# Editing an antibody against a Cro/CI family regulator

A phenylalanine, set between an arginine and a valine on a helix, is the most distinctive residue of the site examined here. It belongs to the target, a Cro/CI family transcriptional regulator from Xanthomonadales, or possibly one domain of that protein.

Target sequence: MDIHPITKAEAIAAYGGNASALARALGITPSAIYQWPEGPVAEVHALKLRFVLKPDVFGQMGQGTGSEAA

Starting antibody Fv: VH: EVQLVESGGGLVQPGGSLRLSCAASGFTSDIYLYHWVRQAPGKGLEWVARILSDGSDTRYADSVKGRFTISADTSKNTAYLQMNSLRAEDTAVYYCSRFEVEEYKLRQVWGQGTLVTVSS VL: DIQMTQSPSSLSASVGDRVTITCRASQDVGFFLAWYQQKPGKAPKLLIYSYDTLASGVPSRFSGSRSGTDFTLTISSLQPEDFATYYCQQFFGSPYTFGQGTKVEIK

In silico complex, binder last:
Amino acid sequence: MDIHPITKAEAIAAYGGNASALARALGITPSAIYQWPEGPVAEVHALKLRFVLKPDVFGQMGQGTGSEAA
Amino acid sequence: EVQLVESGGGLVQPGGSLRLSCAASGFTSDIYLYHWVRQAPGKGLEWVARILSDGSDTRYADSVKGRFTISADTSKNTAYLQMNSLRAEDTAVYYCSRFEVEEYKLRQVWGQGTLVTVSS
Amino acid sequence: DIQMTQSPSSLSASVGDRVTITCRASQDVGFFLAWYQQKPGKAPKLLIYSYDTLASGVPSRFSGSRSGTDFTLTISSLQPEDFATYYCQQFFGSPYTFGQGTKVEIK
């Protein structure tokens, strides 16, 4: 599968740079997000972001408009 | 068990209104994306609208914009489709659905549909 | 709006046959294509998402592939329960359009 991974930075950016808003949407704490490594988020969060929370945002990102995750 | 049950369909005259409900049961998580999809008799599927279960972030098909309003009530685990200014071409079975994440895979739950008939 | 064109509109096949169904997008939708199965009088059932990933509980005889804007659903060995109509749907962006459907009839 060649889906572009969603990075921590991209996930936070989709919520206006507000990690607390992202945490509320995912049902986790902001502390959990701060502890995420840089780079791709866990698949459970990527599925929620793509199919539940921000389908129009992360659908378009999968078209390769950005570079590979850093 | 996760279930979705649609209700509110029926026979209505052109220009009339109906409100469909999609009641969710057996769920344990807080936020979901509800979709409405319709199917005219003998025809294919047509996406209609979507909403987050907290009542935010709506999108509509162009064919229903300005006439249909999707809403959700988190306290009742129910999504709604208010249909105004109904036309004969709105005659269809209306399904609600929502995505679930299970064991790192996607699953989608559908109701059994509710029939809306708009007769001229 | 992104248009999804399925072919063929219908086909007949025997149990055990390999069946292929094609869906073409009017513009690049990346990987955001789903396949559905619908039996008469029933709601659709998700088979494949992200063009090639099996949904939970879907048998491995179903597979999906992509070449540019052309997407293919394959049933490697058709079973009696696979008699149904199949739809593709793009999830690249709203409106999330469906193909017109392909009816699979078992001889």
């Amino acid at each position: 599968m060649d889906i572009h991974p969603i990075t921590k930075a991209e996930a936070i950016a989709a919520y206006g740079g507000n990690a607390s808003a992202l945490a509320r949407a995912l049902g986790i704490t902001p502390s959990a997000i701060y502890q995420w490594p840089e780079g791709p988020v866990a698949e459970v969060h990527a599925l929620k972001l793509r199919f539940v929370l921000k389908p129009d945002v992360f659908g378009q990102m999968g078209q390769g408009t950005g570079s590979e995750a850093a | 068990e996760v279930q979705l049950v649609e209700s509110g369909g029926g026979l209505v005259q052109p220009g009339g209104s109906l409100r469909l409900s999609c009641a969710a049961s057996g769920f344990t998580s807080d936020i979901y994306l509800y979709h409405w999809v319709r199917q005219a008799p003998g025809k294919g599927l047509e996406w209609v609208a979507r909403i987050l279960s907290d009542g935010s972030d709506t999108r509509y098909a162009d064919s229903v914009k300005g006439r249909f309003t999707i809403s959700a009530d988190t306290s009742k685990n129910t999504a709604y489709l208010q249909m105004n200014s109904l036309r004969a071409e709105d005659t269809a079975v209306y399904y609600c659905s929502r995505f679930e994440v299970e064991e790192y895979k996607l699953r989608q739950v559908w109701g059994q549909g509710t029939l809306v008939t708009v007769s001229s | 709006d992104i248009q999804m064109t399925q072919s063929p509109s219908s086909l007949s096949a025997s149990v055990g046959d390999r069946v292929t169904i094609t869906c073409r997008a009017s513009q690049d939708v990346g990987f955001f294509l789903a396949w559905y199965q619908q039996k008469p009088g029933k709601a659709p059932k998700l088979l494949i998402y992200s063009y090639d990933t099996l949904a939970s509980g879907v048998p491995s005889r179903f597979s999906g592939s992509r070449s540019g804007t052309d997407f293919t659903l394959t049933i490697s060995s058709l079973q009696p329960e696979d008699f149904a109509t199949y739809y593709c749907q793009q999830f690249f962006g709203s409106p999330y359009t469906f193909g017109q459907g392909t009816k699979v009839e078992i001889k």

Nothing was measured: the structures and all effects on binding are a prediction model's presumably reasonable guesses. Residues are numbered sequentially along each chain, not by an antibody scheme, and "heavy" and "light" mark the antibody's chains. Each variant was compared with the parent sequence, the best design up to that point. The starting antibody could not be placed reliably on the target.

## 1. Heavy Ile31Asp

The first edit put a negative charge in place of a hydrophobic CDR-H1 residue with no known contacts. Predicted affinity fell. The binding mode remained undefined, leaving no structural explanation.

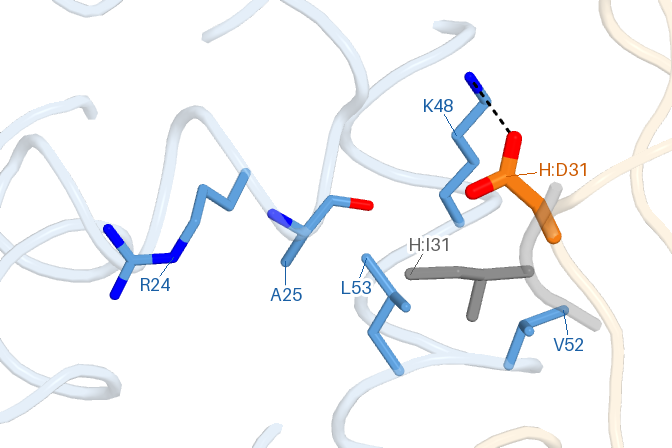
Heavy Ile31Asp near target Lys48, Val52 and Leu53, with the old side chain gray, the new one orange and target residues blue. Throughout, dashed lines are the polar contacts of just the one model drawn; the text goes by what most predictions agree on, which may be fewer bonds.

## 2. Heavy Asp57Tyr

In CDR-H2, an aspartate without an established partner became a large aromatic residue. The variant came out behind in the prediction. Its placement was also uncertain, so lost charge and added bulk could not be told apart as causes.

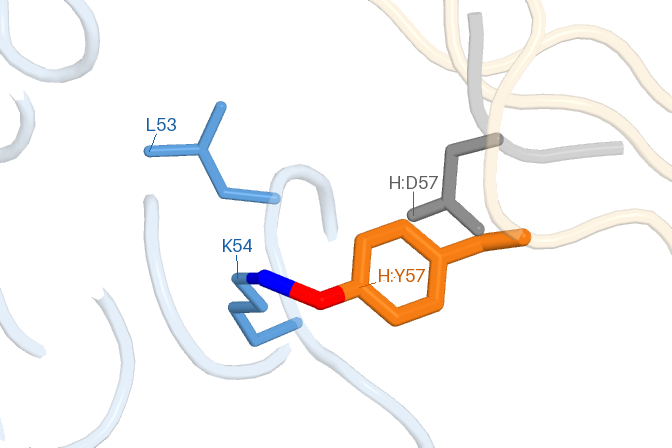
Heavy Asp57Tyr with target Leu53 and Lys54.

## 3. Heavy Leu52Tyr

Another CDR-H2 residue with unknown contacts, heavy Leu52, was exchanged for tyrosine. Predicted binding was reduced. No dependable complex emerged to show why.

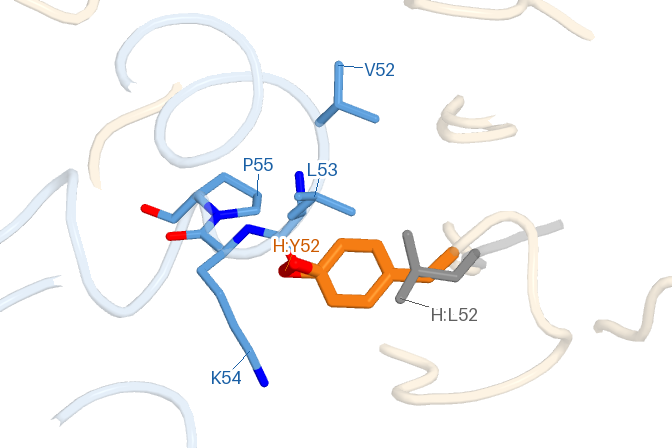
Heavy Leu52Tyr beside target Val52, Leu53, Lys54 and Pro55.

## 4. Light Gly93Lys

This edit added a long, positive side chain to CDR-L3, where the glycine had no assignable contacts. Predicted binding was essentially unchanged. The antibody still lacked a settled position, and the parent sequence was kept.

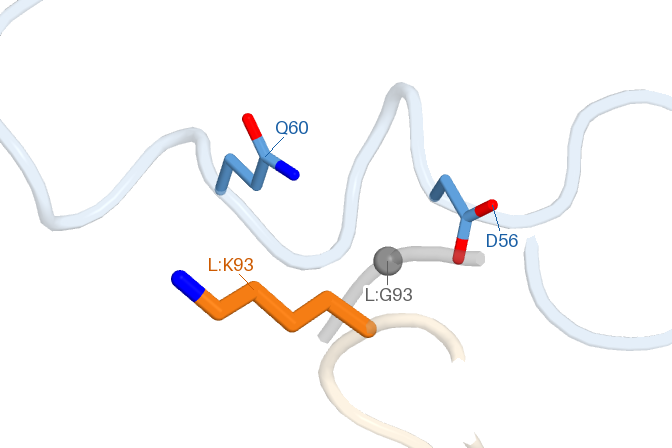
Light Gly93Lys with target Asp56 and Gln60.

## 5. Heavy Leu33Val and Phe99Gly, light Phe31Met and Gly93Asn

These edits trimmed side chains in CDR-H1 and CDR-H3, removed a ring from CDR-L1 and added an amide to CDR-L3. None of the old residues had a known partner. Together they left predicted affinity about level and were not retained. With the complex still unresolved, individual effects could not be read.

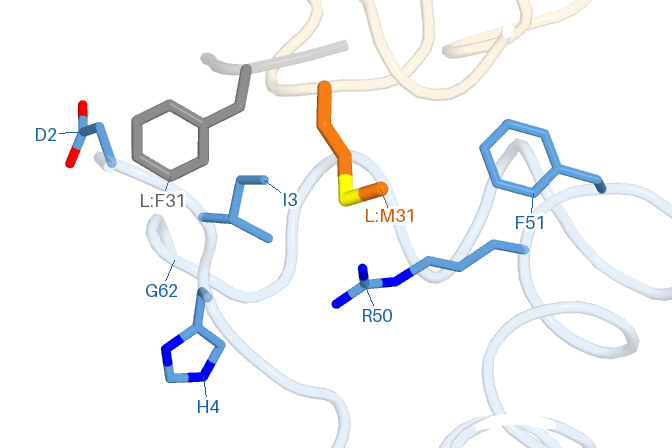
Light Phe31Met with target residues including Asp2, Ile3, Arg50 and Phe51.

## 6. Heavy Arg50Leu, light Asp28Ile

Charged residues in CDR-H2 and CDR-L1, neither with defined contacts, were made hydrophobic. The pair was expected to hurt binding. Again the model found no trustworthy arrangement, and neither edit could be singled out.

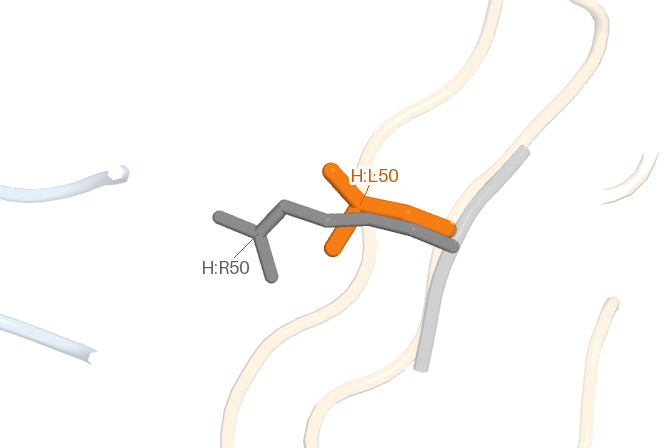
Heavy Arg50Leu, with the old binder laid onto the new pose and no target residue close enough to draw.

## 7. Light Asp28Tyr and Tyr51Trp

Larger aromatic side chains replaced residues in CDR-L1 and CDR-L2 whose partners were unknown. The variant came out roughly even in the prediction. Light Tyr28 now lay against target Gln63, and light Trp51 grazed target Asp2. These contacts with polar residues brought no evident advantage, and the parent sequence stood.

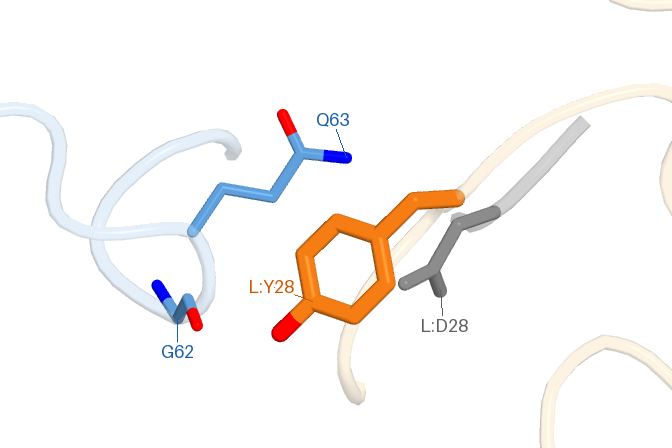
Light Asp28Tyr with target Gly62 and Gln63.

## 8. Heavy Ile31Val, Leu33Ser and Tyr104Ser, light Tyr96Trp

Two side chains in CDR-H1 and one in CDR-H3 were made smaller, while a CDR-L3 ring was enlarged. The old residues had no reliable contacts. Predicted affinity rose sharply, and this variant became the parent sequence.

Heavy Val31 nestled among target Leu26, Lys48, Val52 and Leu53, while heavy Ser33 lightly brushed target Phe51 and Val52. Heavy Ser104 met target Glu43, and light Trp96 rested on target Pro55. Smaller heavy-chain residues may have let the loops settle onto the hydrophobic helix face, and tryptophan offers a broad surface for a proline ring. This variant alone could not apportion the credit.

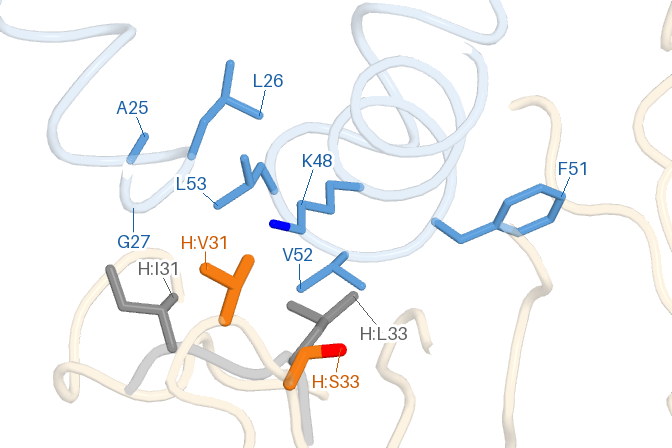
Heavy Ile31Val and Leu33Ser with target residues including Leu26, Lys48, Phe51, Val52 and Leu53.

## 9. Heavy Ser104Trp, light Phe31Tyr

Heavy Ser104, which touched target Glu43, became tryptophan. Light Phe31, which lay against target Asp2, Ile3 and Gln63, gained a hydroxyl. The combination came out behind in the prediction. The tryptophan reached target Val44, but the tyrosine made only a glancing contact with target His4. Either the added bulk in CDR-H3 or the lost CDR-L1 packing could have been responsible.

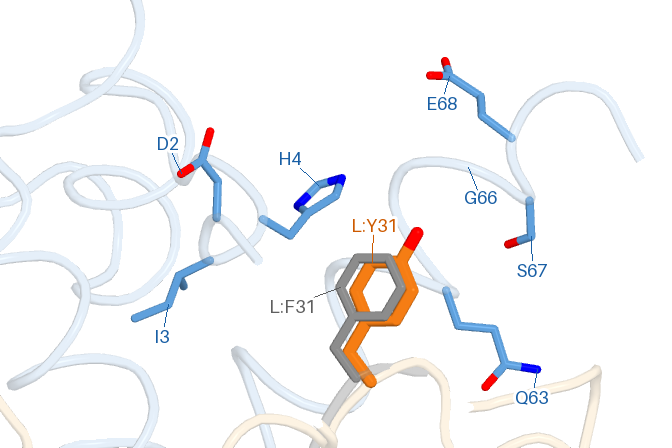
Light Phe31Tyr with target residues including Asp2, Ile3, His4 and Gln63.

## 10. Heavy Phe99Leu

In CDR-H3, heavy Phe99 only skimmed target Phe51 and Val52. With leucine in its place, predicted binding was improved, and the edit was carried forward. The leucine sat firmly against target Phe51, although heavy Ser104 lost its contact with target Glu43. A smaller, branched hydrophobic side chain probably fitted the target's ring better than a second rigid ring had.

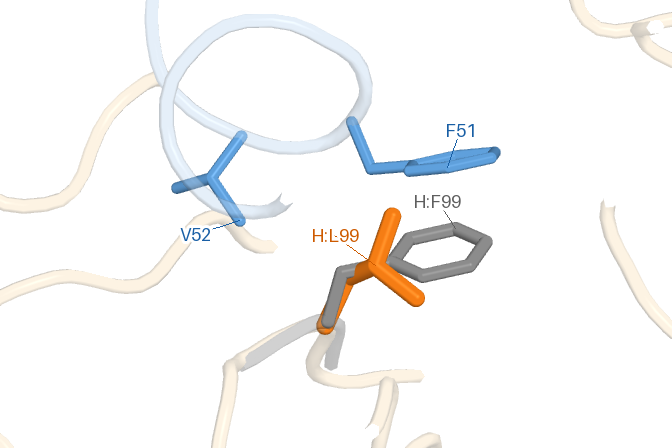
Heavy Phe99Leu with target Phe51 and Val52.

## 11. Light Phe31Ser and Phe32Leu

Adjacent CDR-L1 rings were replaced together. Light Phe31 had leaned on target Asp2 and Ile3, and light Phe32 on target Arg50, Gly59 and Gly62. Predicted affinity rose, and both edits entered the parent sequence.

The serine stayed in only faint contact with target Asp2 and Ile3, and the leucine retained only target Gly59. Elsewhere, light Arg66 in the framework formed a salt bridge with target Asp2. Removing bulk may have let these charges approach, outweighing the lost packing, though neither edit was tested alone.

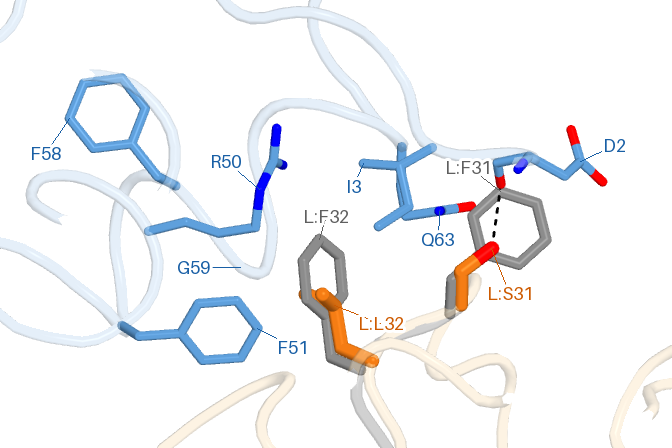
Light Phe31Ser and Phe32Leu with target residues including Asp2, Ile3, Arg50 and Gly59.

## 12. Heavy Ser33Leu

This edit restored the starting leucine where heavy Ser33 had been just within reach of target Phe51 and Val52. Predicted affinity fell steeply. The leucine did press against target Val52, so closer contact was not in itself a benefit. The position probably had little room, which suggests that the serine contributed to the gain in variant 8. The intermediate-sized valine had brought no gain in variant 5, albeit alongside other edits.

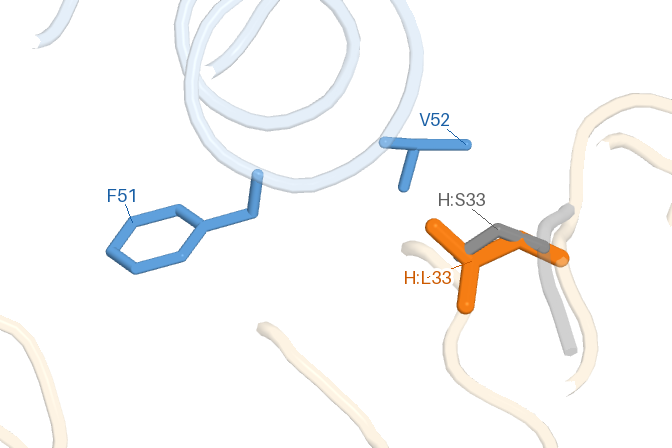
Heavy Ser33Leu with target Phe51 and Val52.

## 13. Heavy Asp57Glu

Heavy Asp57, in marginal contact with target Leu53, was lengthened by a methylene group. Predicted binding was about the same, and aspartate was kept. The glutamate was equally marginal, while light Trp96 gained a contact with target Asp56. This apparently peripheral position tolerated either acid, although tyrosine had fared worse in the starting antibody.

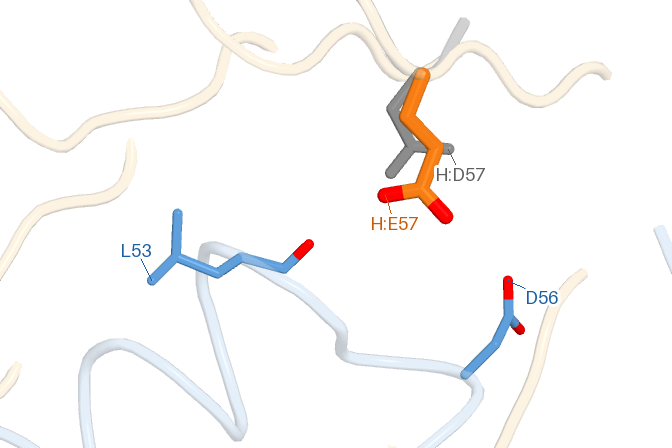
Heavy Asp57Glu with target Leu53 and Asp56.

## 14. Heavy Val101Glu

Heavy Val101 in CDR-H3 was tucked against target Val44, Leu47 and Lys48. Replacing it with glutamate was expected to hurt binding severely. The model could no longer position the antibody with confidence. Burying a carboxylate against hydrophobic side chains would cost it its hydration, a penalty that the nearby lysine apparently did not offset.

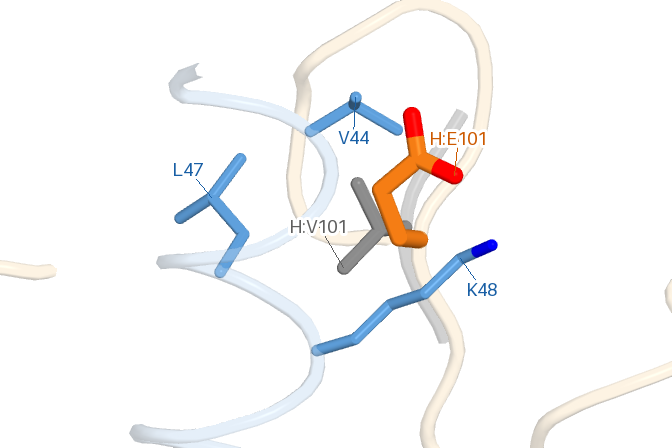
Heavy Val101Glu with target Val44, Leu47 and Lys48.

## 15. Heavy Leu99Asn, light Tyr49Ile, Phe91Ile and Ser94Pro

Heavy Leu99 and light Phe91 in CDR-L3 both bore on target Phe51, while light Tyr49 in the framework grazed target Leu47 and Phe51. The backbone of light Ser94, also in CDR-L3, hydrogen-bonded to target Asp56. With all of these replaced, the variant came out far behind in the prediction.

Both isoleucines contacted target Phe51, but the asparagine only brushed it and target Val52. The proline touched target Asp56 without the hydrogen bond. Heavy Val101 also lost target Val44, and the salt bridge from light Arg66 to target Asp2 disappeared. A polar amide beside the target's ring and proline's inability to donate a backbone hydrogen bond were plausible causes, but no edit was isolated.

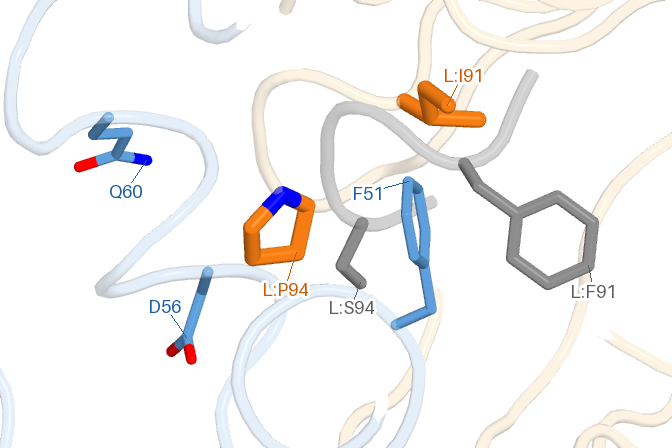
Light Phe91Ile and Ser94Pro with target Phe51, Asp56 and Gln60.

## The resulting antibody

The best design was variant 11, which carried heavy Ile31Val, Leu33Ser, Phe99Leu and Tyr104Ser with light Phe31Ser, Phe32Leu and Tyr96Trp. It came out far ahead of the start in the prediction, with a confidently modelled interface.

Its sequence: VH: EVQLVESGGGLVQPGGSLRLSCAASGFTSDVYSYHWVRQAPGKGLEWVARILSDGSDTRYADSVKGRFTISADTSKNTAYLQMNSLRAEDTAVYYCSRLEVEESKLRQVWGQGTLVTVSS VL: DIQMTQSPSSLSASVGDRVTITCRASQDVGSLLAWYQQKPGKAPKLLIYSYDTLASGVPSRFSGSRSGTDFTLTISSLQPEDFATYYCQQFFGSPWTFGQGTKVEIK

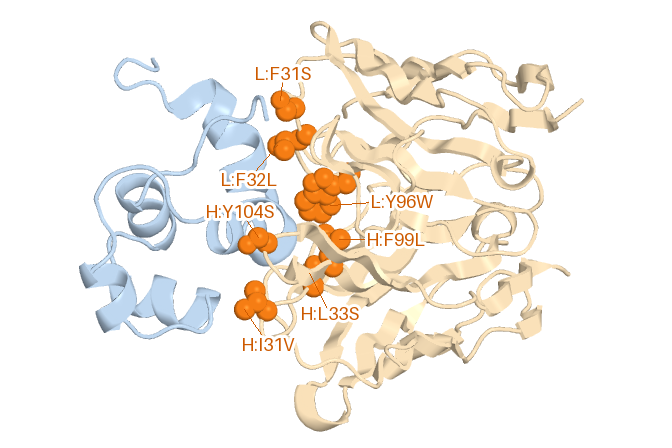
The whole final complex, with the target pale blue, the antibody pale orange and side chains that differ from the start as orange spheres.

## What the predictions favor

The predictions favor hydrophobic cover for the helix around target Phe51. Heavy Leu99, heavy Leu106 and light Phe91 surrounded that ring, and leucine suited heavy position 99 better than phenylalanine. Heavy Val101 covered target Val44, Leu47 and Lys48; heavy Val31 met target Leu26, Lys48 and Leu53; and heavy Leu52 lay on target Val52 and Leu53. Further along, light Trp96 rested on target Pro55, and light Leu32 and Phe92 on target Gly59.

Polar partners complemented this packing, although none was tested alone. Heavy Arg59 and light Arg66 formed salt bridges with target Asp56 and Asp2, respectively. Heavy Arg50 hydrogen-bonded to the backbone of target Val52, and the light Ser94 backbone to target Asp56.

The predictions also favor a small residue at heavy position 33 and, less certainly, reduced bulk at heavy 104 and light 31 and 32. They argue most strongly against leucine at heavy 33 and an acid at heavy 101. More tentatively, they discourage an acid at heavy 31, tyrosine at heavy 52 or 57, a polar residue at heavy 99 and proline at light 94.